# Substitutions in a minibinder against a KfrA N-terminal domain protein

The target is a KfrA N-terminal DNA-binding domain-containing protein from Burkholderiaceae.

Target sequence: MSAANTDTLARMRSALDQHTGGSLPAAELVKSWREAASALTLPPVFGQAMEELLRRLEMSAVFAQDSCSFSSTAVTDQLKRWLDKAATV

Starting 63-residue minibinder: SEEARRAAREVVRELKRRLRELVADPNGDPEEAKRIRVSLLIIYMQFDFDDSIKELYERYDNQ

Structure prediction before any mutation:
């Protein structure tokens, strides 16, 4: 477990909580996570999975204009699980 | 659903086997191995699997 990652992961989780609470737009969440990721020391697979999930979040934000309850929740759940798994590295 | 979760478990087993083959093969495609590692991690998150992820990032000194 890397103490160096703990502070950065906590900031990323806070941004995700703000997004799910409605106070942070998806675009700002994505920007925040990409910036924070540069400070993380994780196996490359994590960064690659993160980019795929962020891409899905960007797509779900576009579709949210039609129906908000469908794809956004699934992606944000996956982002929460990404944080949980990253914390165990 | 339990059926989808069970099917995903089978996919995980197959992907892990393929990954092991690629890493052990001096001619193995590193880009395919990378894609499999990413796919495994996403499946673990999609189905909330609690499998150990050490295999996804263990370093290998293969030349």
């Amino acid at each position: 477990m890397s103490a160096a990652n703990t502070d950065t992961l906590a900031r990323m989780r806070s941004a995700l909580d703000q997004h799910t609470g409605g106070s942070l737009p998806a675009a700002e969440l994505v920007k925040s996570w990409r910036e924070a990721a540069s400070a993380l020391t994780l196996p490359p697979v994590f960064g690659q999975a993160m980019e795929e999930l962020l891409r899905r979040l960007e797509m779900s934000a576009v579709f949210a204009q039609d129906s908000c309850s469908f794809s956004s929740t699934a992606v944000t759940d996956q982002l929460k699980r990404w944080l949980d798994k990253a914390a165990t590295v | 659903s339990e059926e989808a979760r069970r099917a995903a478990r089978e996919v995980v087993r197959e992907l892990k086997r393929r990954l092991r083959e690629l890493v052990a093969d001096p001619n193995g495609d590193p880009e395919e191995a990378k894609r499999i590692r990413v796919s495994l991690l996403i499946i673990y998150m999609q189905f909330d699997f609690d499998d150990s992820i050490k295999e996804l990032y263990e370093r290998y000194d293969n030349q």

The site is mostly helical. The target offers nonpolar surface at Pro43, Pro44, Val45, Phe46, Ala49, Leu53, Trp82 and Val89, polar groups at Gln48 and Gln78, and charges at Glu52, Arg56, Arg81 and Lys85.

All structures and effects of substitutions described here are computed, not measured. Each mutant is compared with the parent, the best design up to that point. Residues belong to the binder unless marked as the target's.

## p.Glu10Lys + p.Lys34Asn

Glu10 in helix 1 has no stable target contact, while Lys34 in helix 2 rests against target Gln48. The pair is predicted to strengthen binding greatly and becomes the parent. Asn34 hydrogen-bonds to target Gln48, and Lys10 stays off the interface. Either the new bond or the altered charge distribution could be responsible.

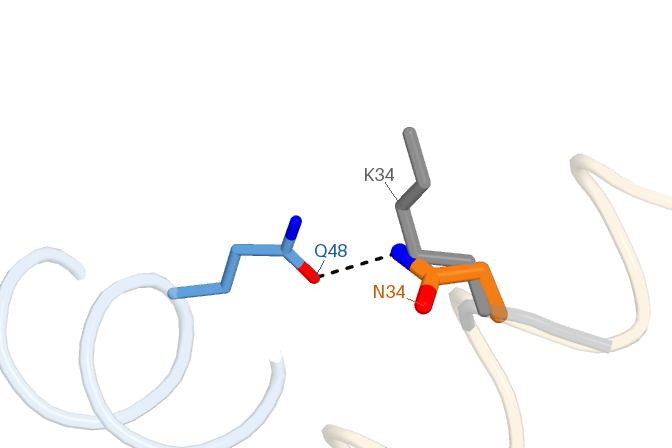
The p.Lys34Asn substitution beside target Gln48, with the old side chain gray, the new one orange and the target residue blue. These views use one predicted model apiece and draw its polar contacts as dashes; the text follows the consensus of the predictions, so the two can differ.

## p.Asp48Tyr

Asp48, in the loop after helix 2, lies against target Arg81. Tyrosine is predicted to weaken binding sharply, so the parent stays. The mutant has no reliable bound position. A small acid probably suits the positive arginine better than a neutral ring does.

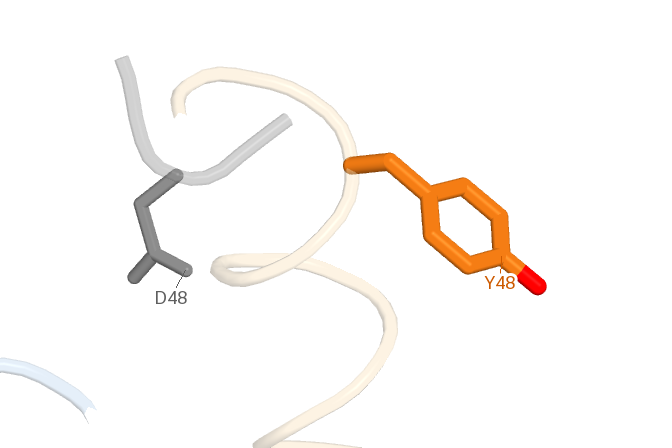
The p.Asp48Tyr substitution, with the parent overlaid on the new pose.

## p.Arg37Tyr + p.Tyr57Glu

Arg37 in helix 2 grazes target Val45, and Tyr57 in helix 3 sits against target Pro43, Phe46 and Val89. Predicted binding weakens greatly, and the pair is dropped. The binder's placement becomes uncertain. A carboxylate would be costly to bury on that nonpolar patch, though Tyr37 may also contribute.

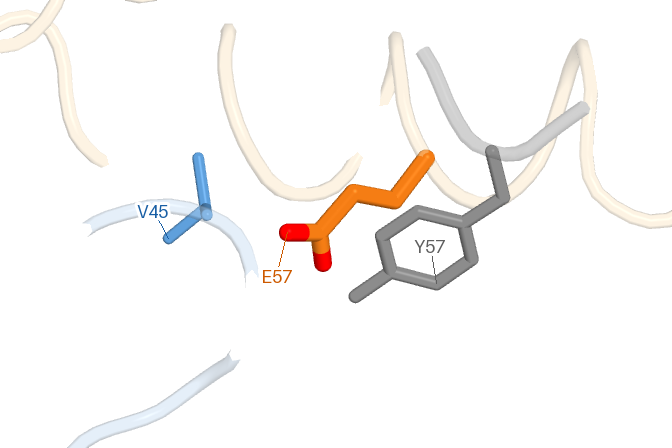
The p.Tyr57Glu substitution near target Val45, with the parent overlaid on the new pose.

## p.Gln46Ala

Gln46 in helix 2 contacts target Gln78. Alanine leaves predicted binding about the same and is not adopted. It only brushes target Gln78 and Arg81, but Met45 now meets target Gln78, perhaps compensating for the missing amide.

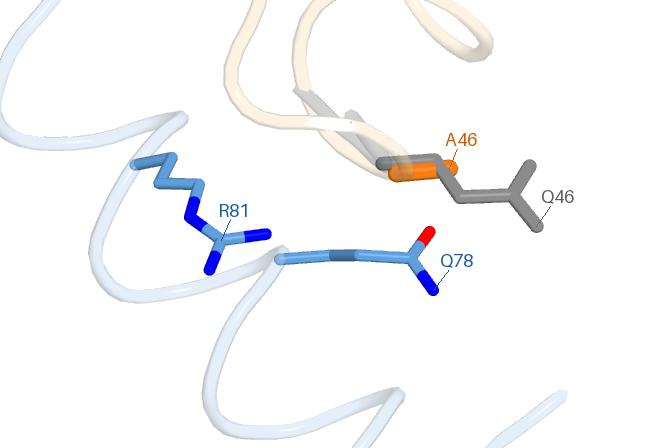
The p.Gln46Ala substitution with target Gln78 and Arg81.

## p.Gln46Tyr

An aromatic ring now replaces the same glutamine beside target Gln78. This is predicted to weaken binding greatly, and the parent stands. Tyr46 still touches target Gln78, and its backbone hydrogen-bonds to target Arg81, so the contacts do not explain the loss.

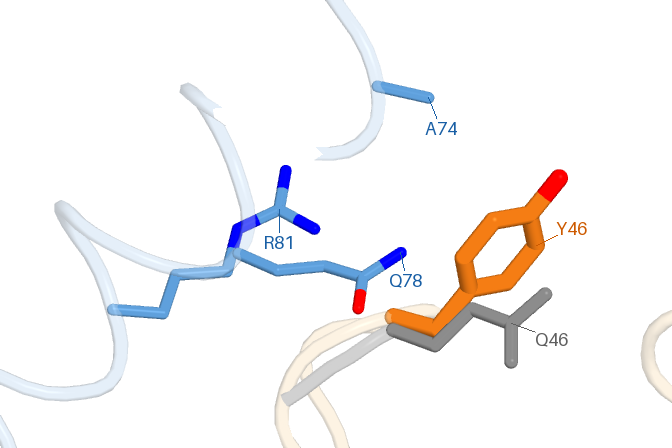
The p.Gln46Tyr substitution with target Ala74, Gln78 and Arg81.

## p.Tyr44Glu + p.Tyr57Met

Tyr44 in helix 2 skims target Lys85, while Tyr57 covers target Pro43, Phe46 and Val89. A large predicted weakening rules out the pair. Glu44 remains marginal, and Met57 touches target Val45 in place of the tyrosine's partners. A flexible chain may cover the patch less well than a broad ring, although its effect is not isolated.

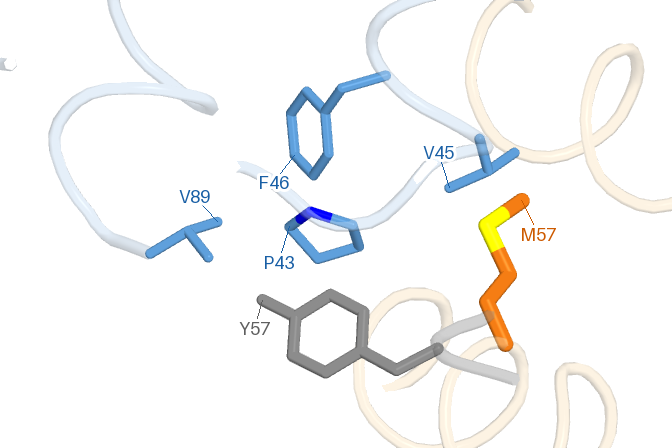
The p.Tyr57Met substitution with target Pro43, Val45, Phe46 and Val89.

## p.Lys16Arg + p.Gln46Glu

Lys16 in helix 1 lies off the interface, and Gln46 meets target Gln78. Predicted binding is essentially unchanged, so the parent is retained. Arg16 finds no partner. Glu46 keeps the old contact and adds a salt bridge to target Arg56, whose benefit may be offset by the cost of stripping water from the charges.

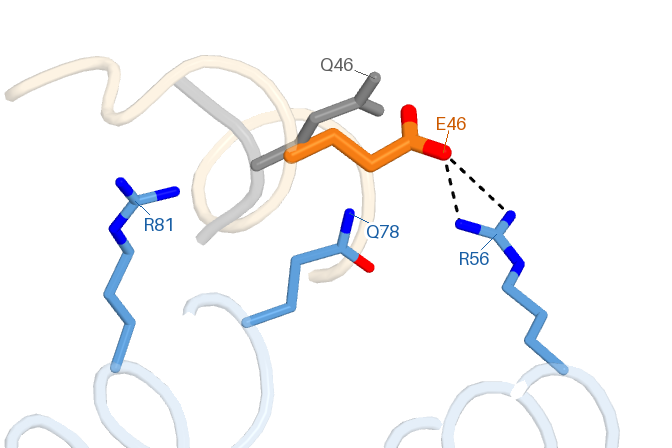
The p.Gln46Glu substitution with target Arg56, Gln78 and Arg81.

## p.Asp48Trp

Tryptophan replaces the loop aspartate next to target Arg81. It is predicted to weaken binding severely and is discarded. No dependable bound arrangement emerges. As with tyrosine, added bulk, lost charge or both may be the cause.

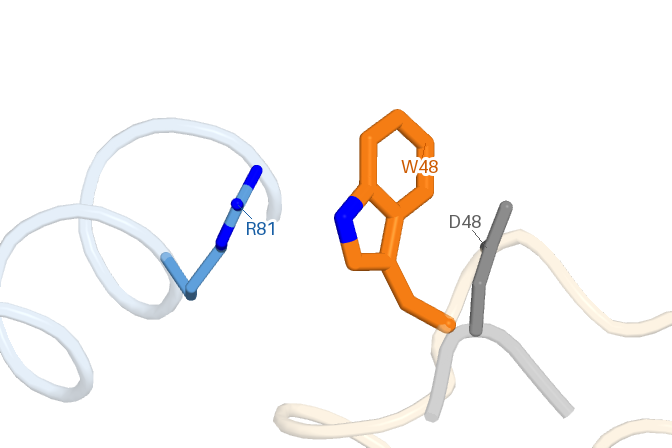
The p.Asp48Trp substitution near target Arg81, with the parent overlaid on the new pose.

## p.Asp61Pro

Asp61, in the C-terminal tail, has no lasting target contact. Proline is predicted to strengthen binding greatly and is carried forward.

Pro61 has no partner either, but the interface shifts. Val38 trades target Val45 for target Glu52, and Ile42 trades target Ala49 for target Leu53. Asp48 gains a salt bridge to target Lys85, while Asn34 loses its hydrogen bond. Because proline restricts the backbone and removes a negative charge, it may indirectly favor a different seating of the binder.

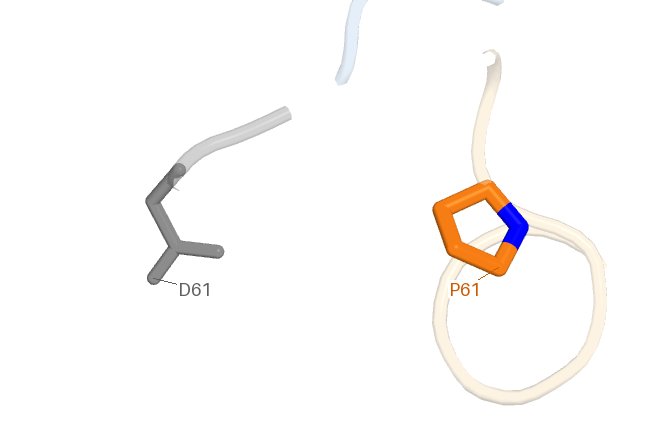
The p.Asp61Pro substitution, with the previous parent overlaid on the new pose.

## p.Ile53Leu + p.Tyr57Arg

In helix 3, Ile53 touches target Phe46 and Lys85, and Tyr57 occupies its nonpolar patch. Together the substitutions weaken predicted binding greatly and are rejected. The binder cannot be placed reliably. Arginine's charge and leucine's different branching could each disturb packing around target Phe46.

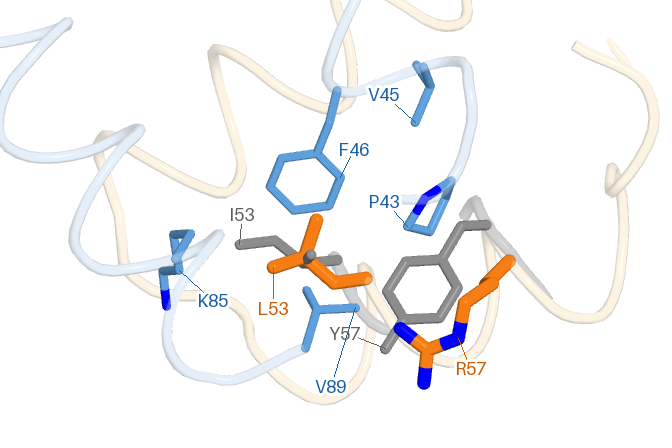
The p.Ile53Leu + p.Tyr57Arg pair with target Pro43, Val45, Phe46, Lys85 and Val89.

## p.Leu41Tyr + p.Gln46Lys

Leu41 in helix 2 nestles against target Val45, Phe46 and Ala49, and the Gln46 backbone hydrogen-bonds to target Arg81. Binding is predicted to weaken steeply, leaving the parent in place. The modelled complex is uncertain. Tyrosine may crowd the leucine's site, or lysine may repel nearby target arginines.

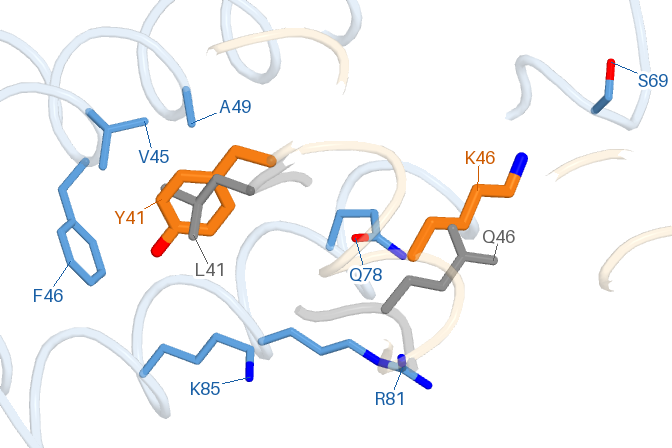
The p.Leu41Tyr + p.Gln46Lys pair with target residues including Val45, Phe46, Ala49 and Arg81.

## p.Val38His

Val38 in helix 2 fits against target Gln48, Ala49 and Glu52. Histidine is predicted to weaken binding greatly, so valine stays. His38 loses target Glu52, Ile42 slips from target Leu53 to target Ala49, and Asp48 and Asp50 lose their salt bridges to target Lys85. The larger ring probably shifts the helix, with consequences well beyond its own site.

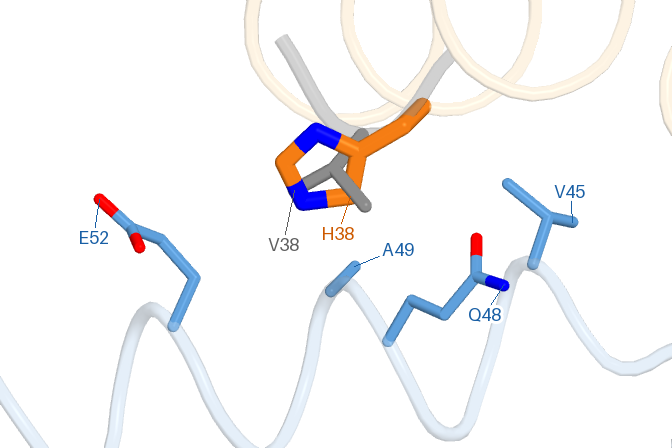
The p.Val38His substitution with target Val45, Gln48, Ala49 and Glu52.

## p.Glu14Ala

Glu14 in helix 1 makes no persistent target contact. Alanine has little effect on predicted binding and is not kept. It also lies outside the interface, which probably accounts for the tolerance.

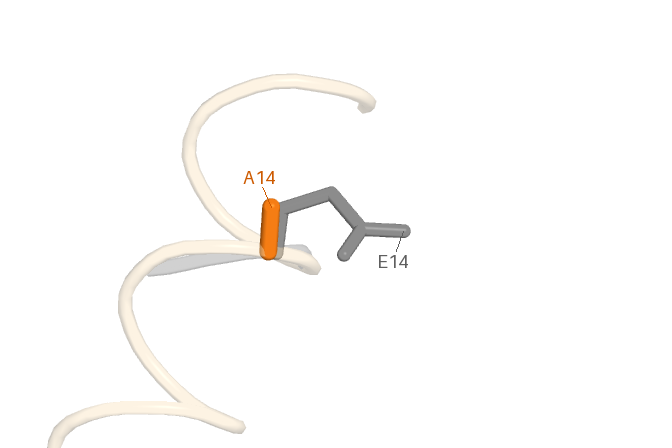
The p.Glu14Ala substitution, with no target residue close enough to draw.

## p.Asp48Tyr + p.Asn62Ile

Asp48 now forms salt bridges with target Arg81 and Lys85. In the tail, Asn62 touches target Pro44 and hydrogen-bonds to target Gln48. Predicted binding is far weaker, and the mutant is set aside. Tyr48 merely leans on target Arg81, Ile62 disengages, and Val38, Ile42 and Met45 lose some packing. The earlier single mutant suggests that Tyr48 could suffice to cause the decline.

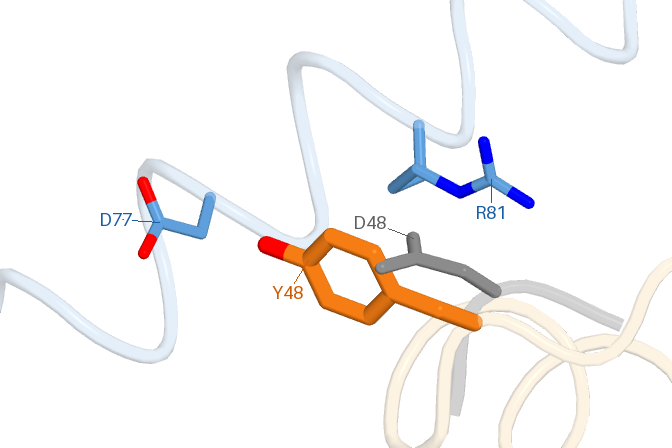
The p.Asp48Tyr substitution with target Asp77 and Arg81, and the parent overlaid on the new pose.

## p.Met45Gly + p.Leu56Ala

Met45 in helix 2 lies along target Arg81, Trp82 and Lys85, its backbone hydrogen-bonded to that arginine. Leu56 in helix 3 just reaches target Val45. Shortening both is predicted to weaken binding greatly, and neither change is retained. No convincing complex results, plausibly because nonpolar surface is lost and glycine destabilizes the helix.

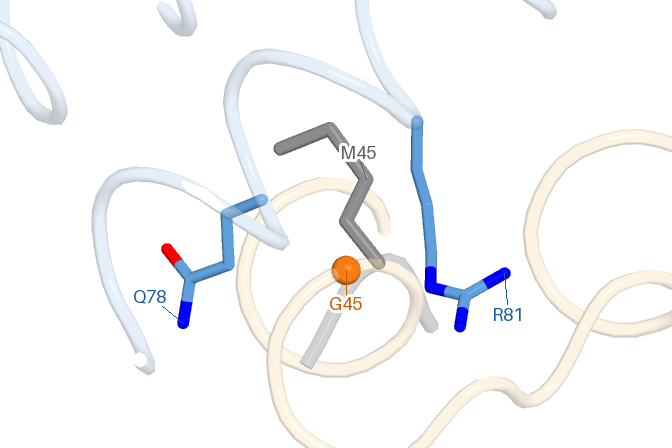
The p.Met45Gly substitution with target Gln78 and Arg81, and the parent overlaid on the new pose.

## p.Tyr57His + p.Asn62Ser

Tyr57 contacts target Pro43, Phe46 and Val89, and Asn62 contacts target Pro44 and Gln48. The prediction is a large weakening of binding, so the parent remains. The binder's position is unresolved. Histidine may be too small and polar for the patch, and serine may fall short of target Gln48.

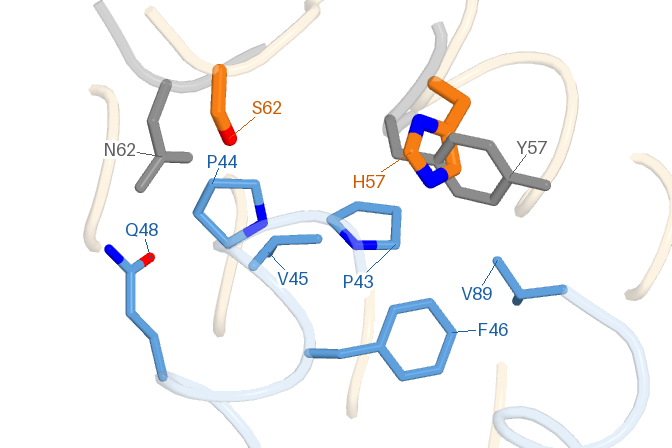
The p.Tyr57His + p.Asn62Ser pair with target residues including Pro43, Pro44, Phe46, Gln48 and Val89.

## p.Asn34Lys + p.Ile42Leu

In helix 2, Asn34 now only grazes target Gln48, and Ile42 meets target Leu53. This pair is predicted to strengthen binding and becomes the parent.

The restored Lys34 rests against target Gln48, and Leu42 keeps target Leu53. Met45 shifts its packing from target Arg81 to target Phe46, while Asn62 largely lets go. Leucine's branching may let the helix settle better, but the longer lysine could equally contribute.

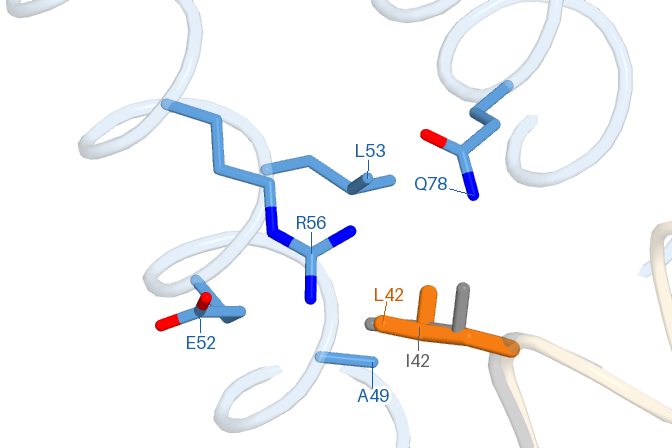
The p.Ile42Leu substitution with target Ala49, Glu52, Leu53, Arg56 and Gln78.

## p.Tyr57Arg + p.Asn62Leu

Tyr57 still covers its nonpolar patch, whereas Asn62 only brushes target Pro44. The substitutions are predicted to weaken binding greatly and are dropped. No trustworthy pose remains. With Asn62 so lightly engaged, exchanging the ring for a charge is the likelier cause.

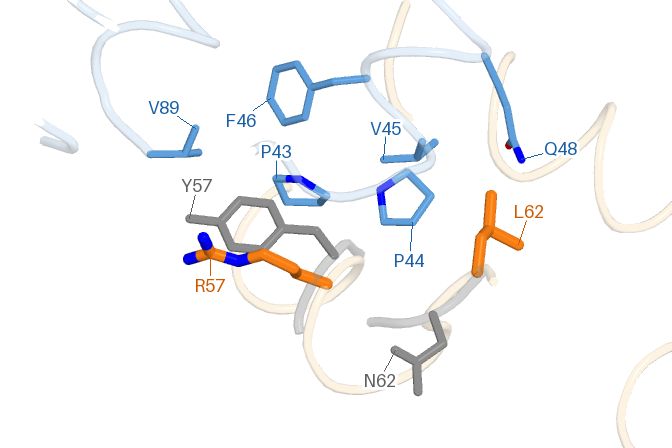
The p.Tyr57Arg + p.Asn62Leu pair with target residues including Pro43, Pro44, Phe46 and Val89.

## p.Asp50Ser + p.Gln63Arg

Asp50 in helix 3 forms a salt bridge with target Lys85, and terminal Gln63 skims target Pro44, Val45 and Gln48. Predicted binding weakens sharply, so the parent is kept. Ser50 offers target Lys85 only a hydrogen bond, and Arg63 has no stable partner. Asp48 also loses its bridge to target Arg81, and Tyr57 loses target Val89. Both substitutions make the binder more positive, which may suit this basic region poorly.

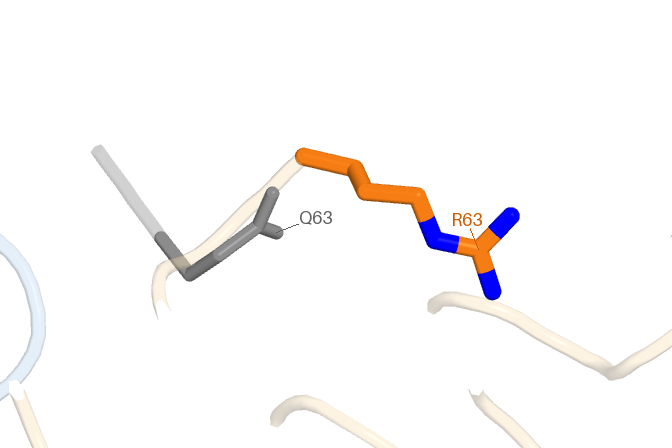
The p.Gln63Arg substitution, with the parent overlaid on the new pose.

## The design with p.Glu10Lys + p.Ile42Leu + p.Asp61Pro

The best design of the series carries these substitutions and is predicted to bind far more strongly than the start.

Final sequence: SEEARRAARKVVRELKRRLRELVADPNGDPEEAKRIRVSLLLIYMQFDFDDSIKELYERYPNQ

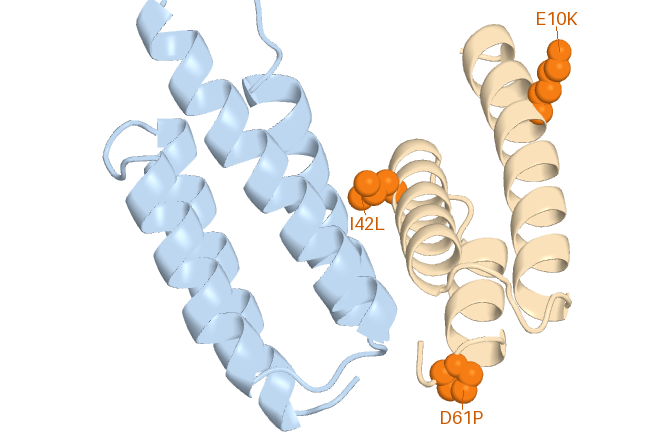
The final complex, with the target pale blue, the binder pale orange and side chains that differ from the start as orange spheres.

## What the target wants from a binder

The predictions favor a nonpolar face across helices 2 and 3. Compact Val38 sits by target Ala49, and Leu42 meets target Leu53. Leu41, Met45, Ile53 and Tyr57 gather around target Phe46. Every mutant lacking Tyr57 fares much worse, although each also carries another substitution.

Beside this face, the predictions favor small acids, with Asp48 pairing with target Arg81 and Lys85, and Asp50 with target Lys85. They also favor proline at position 61, despite its lack of direct contact. Lys34 lies against target Gln48, but its separate contribution is unknown.

Position 46 bonds through its backbone and tolerates glutamine, alanine or glutamate. The predictions argue against tyrosine there, histidine at 38 and large aromatics at 48. Less directly, the paired substitutions argue against enlarging Leu41, truncating Met45 or neutralizing Asp50.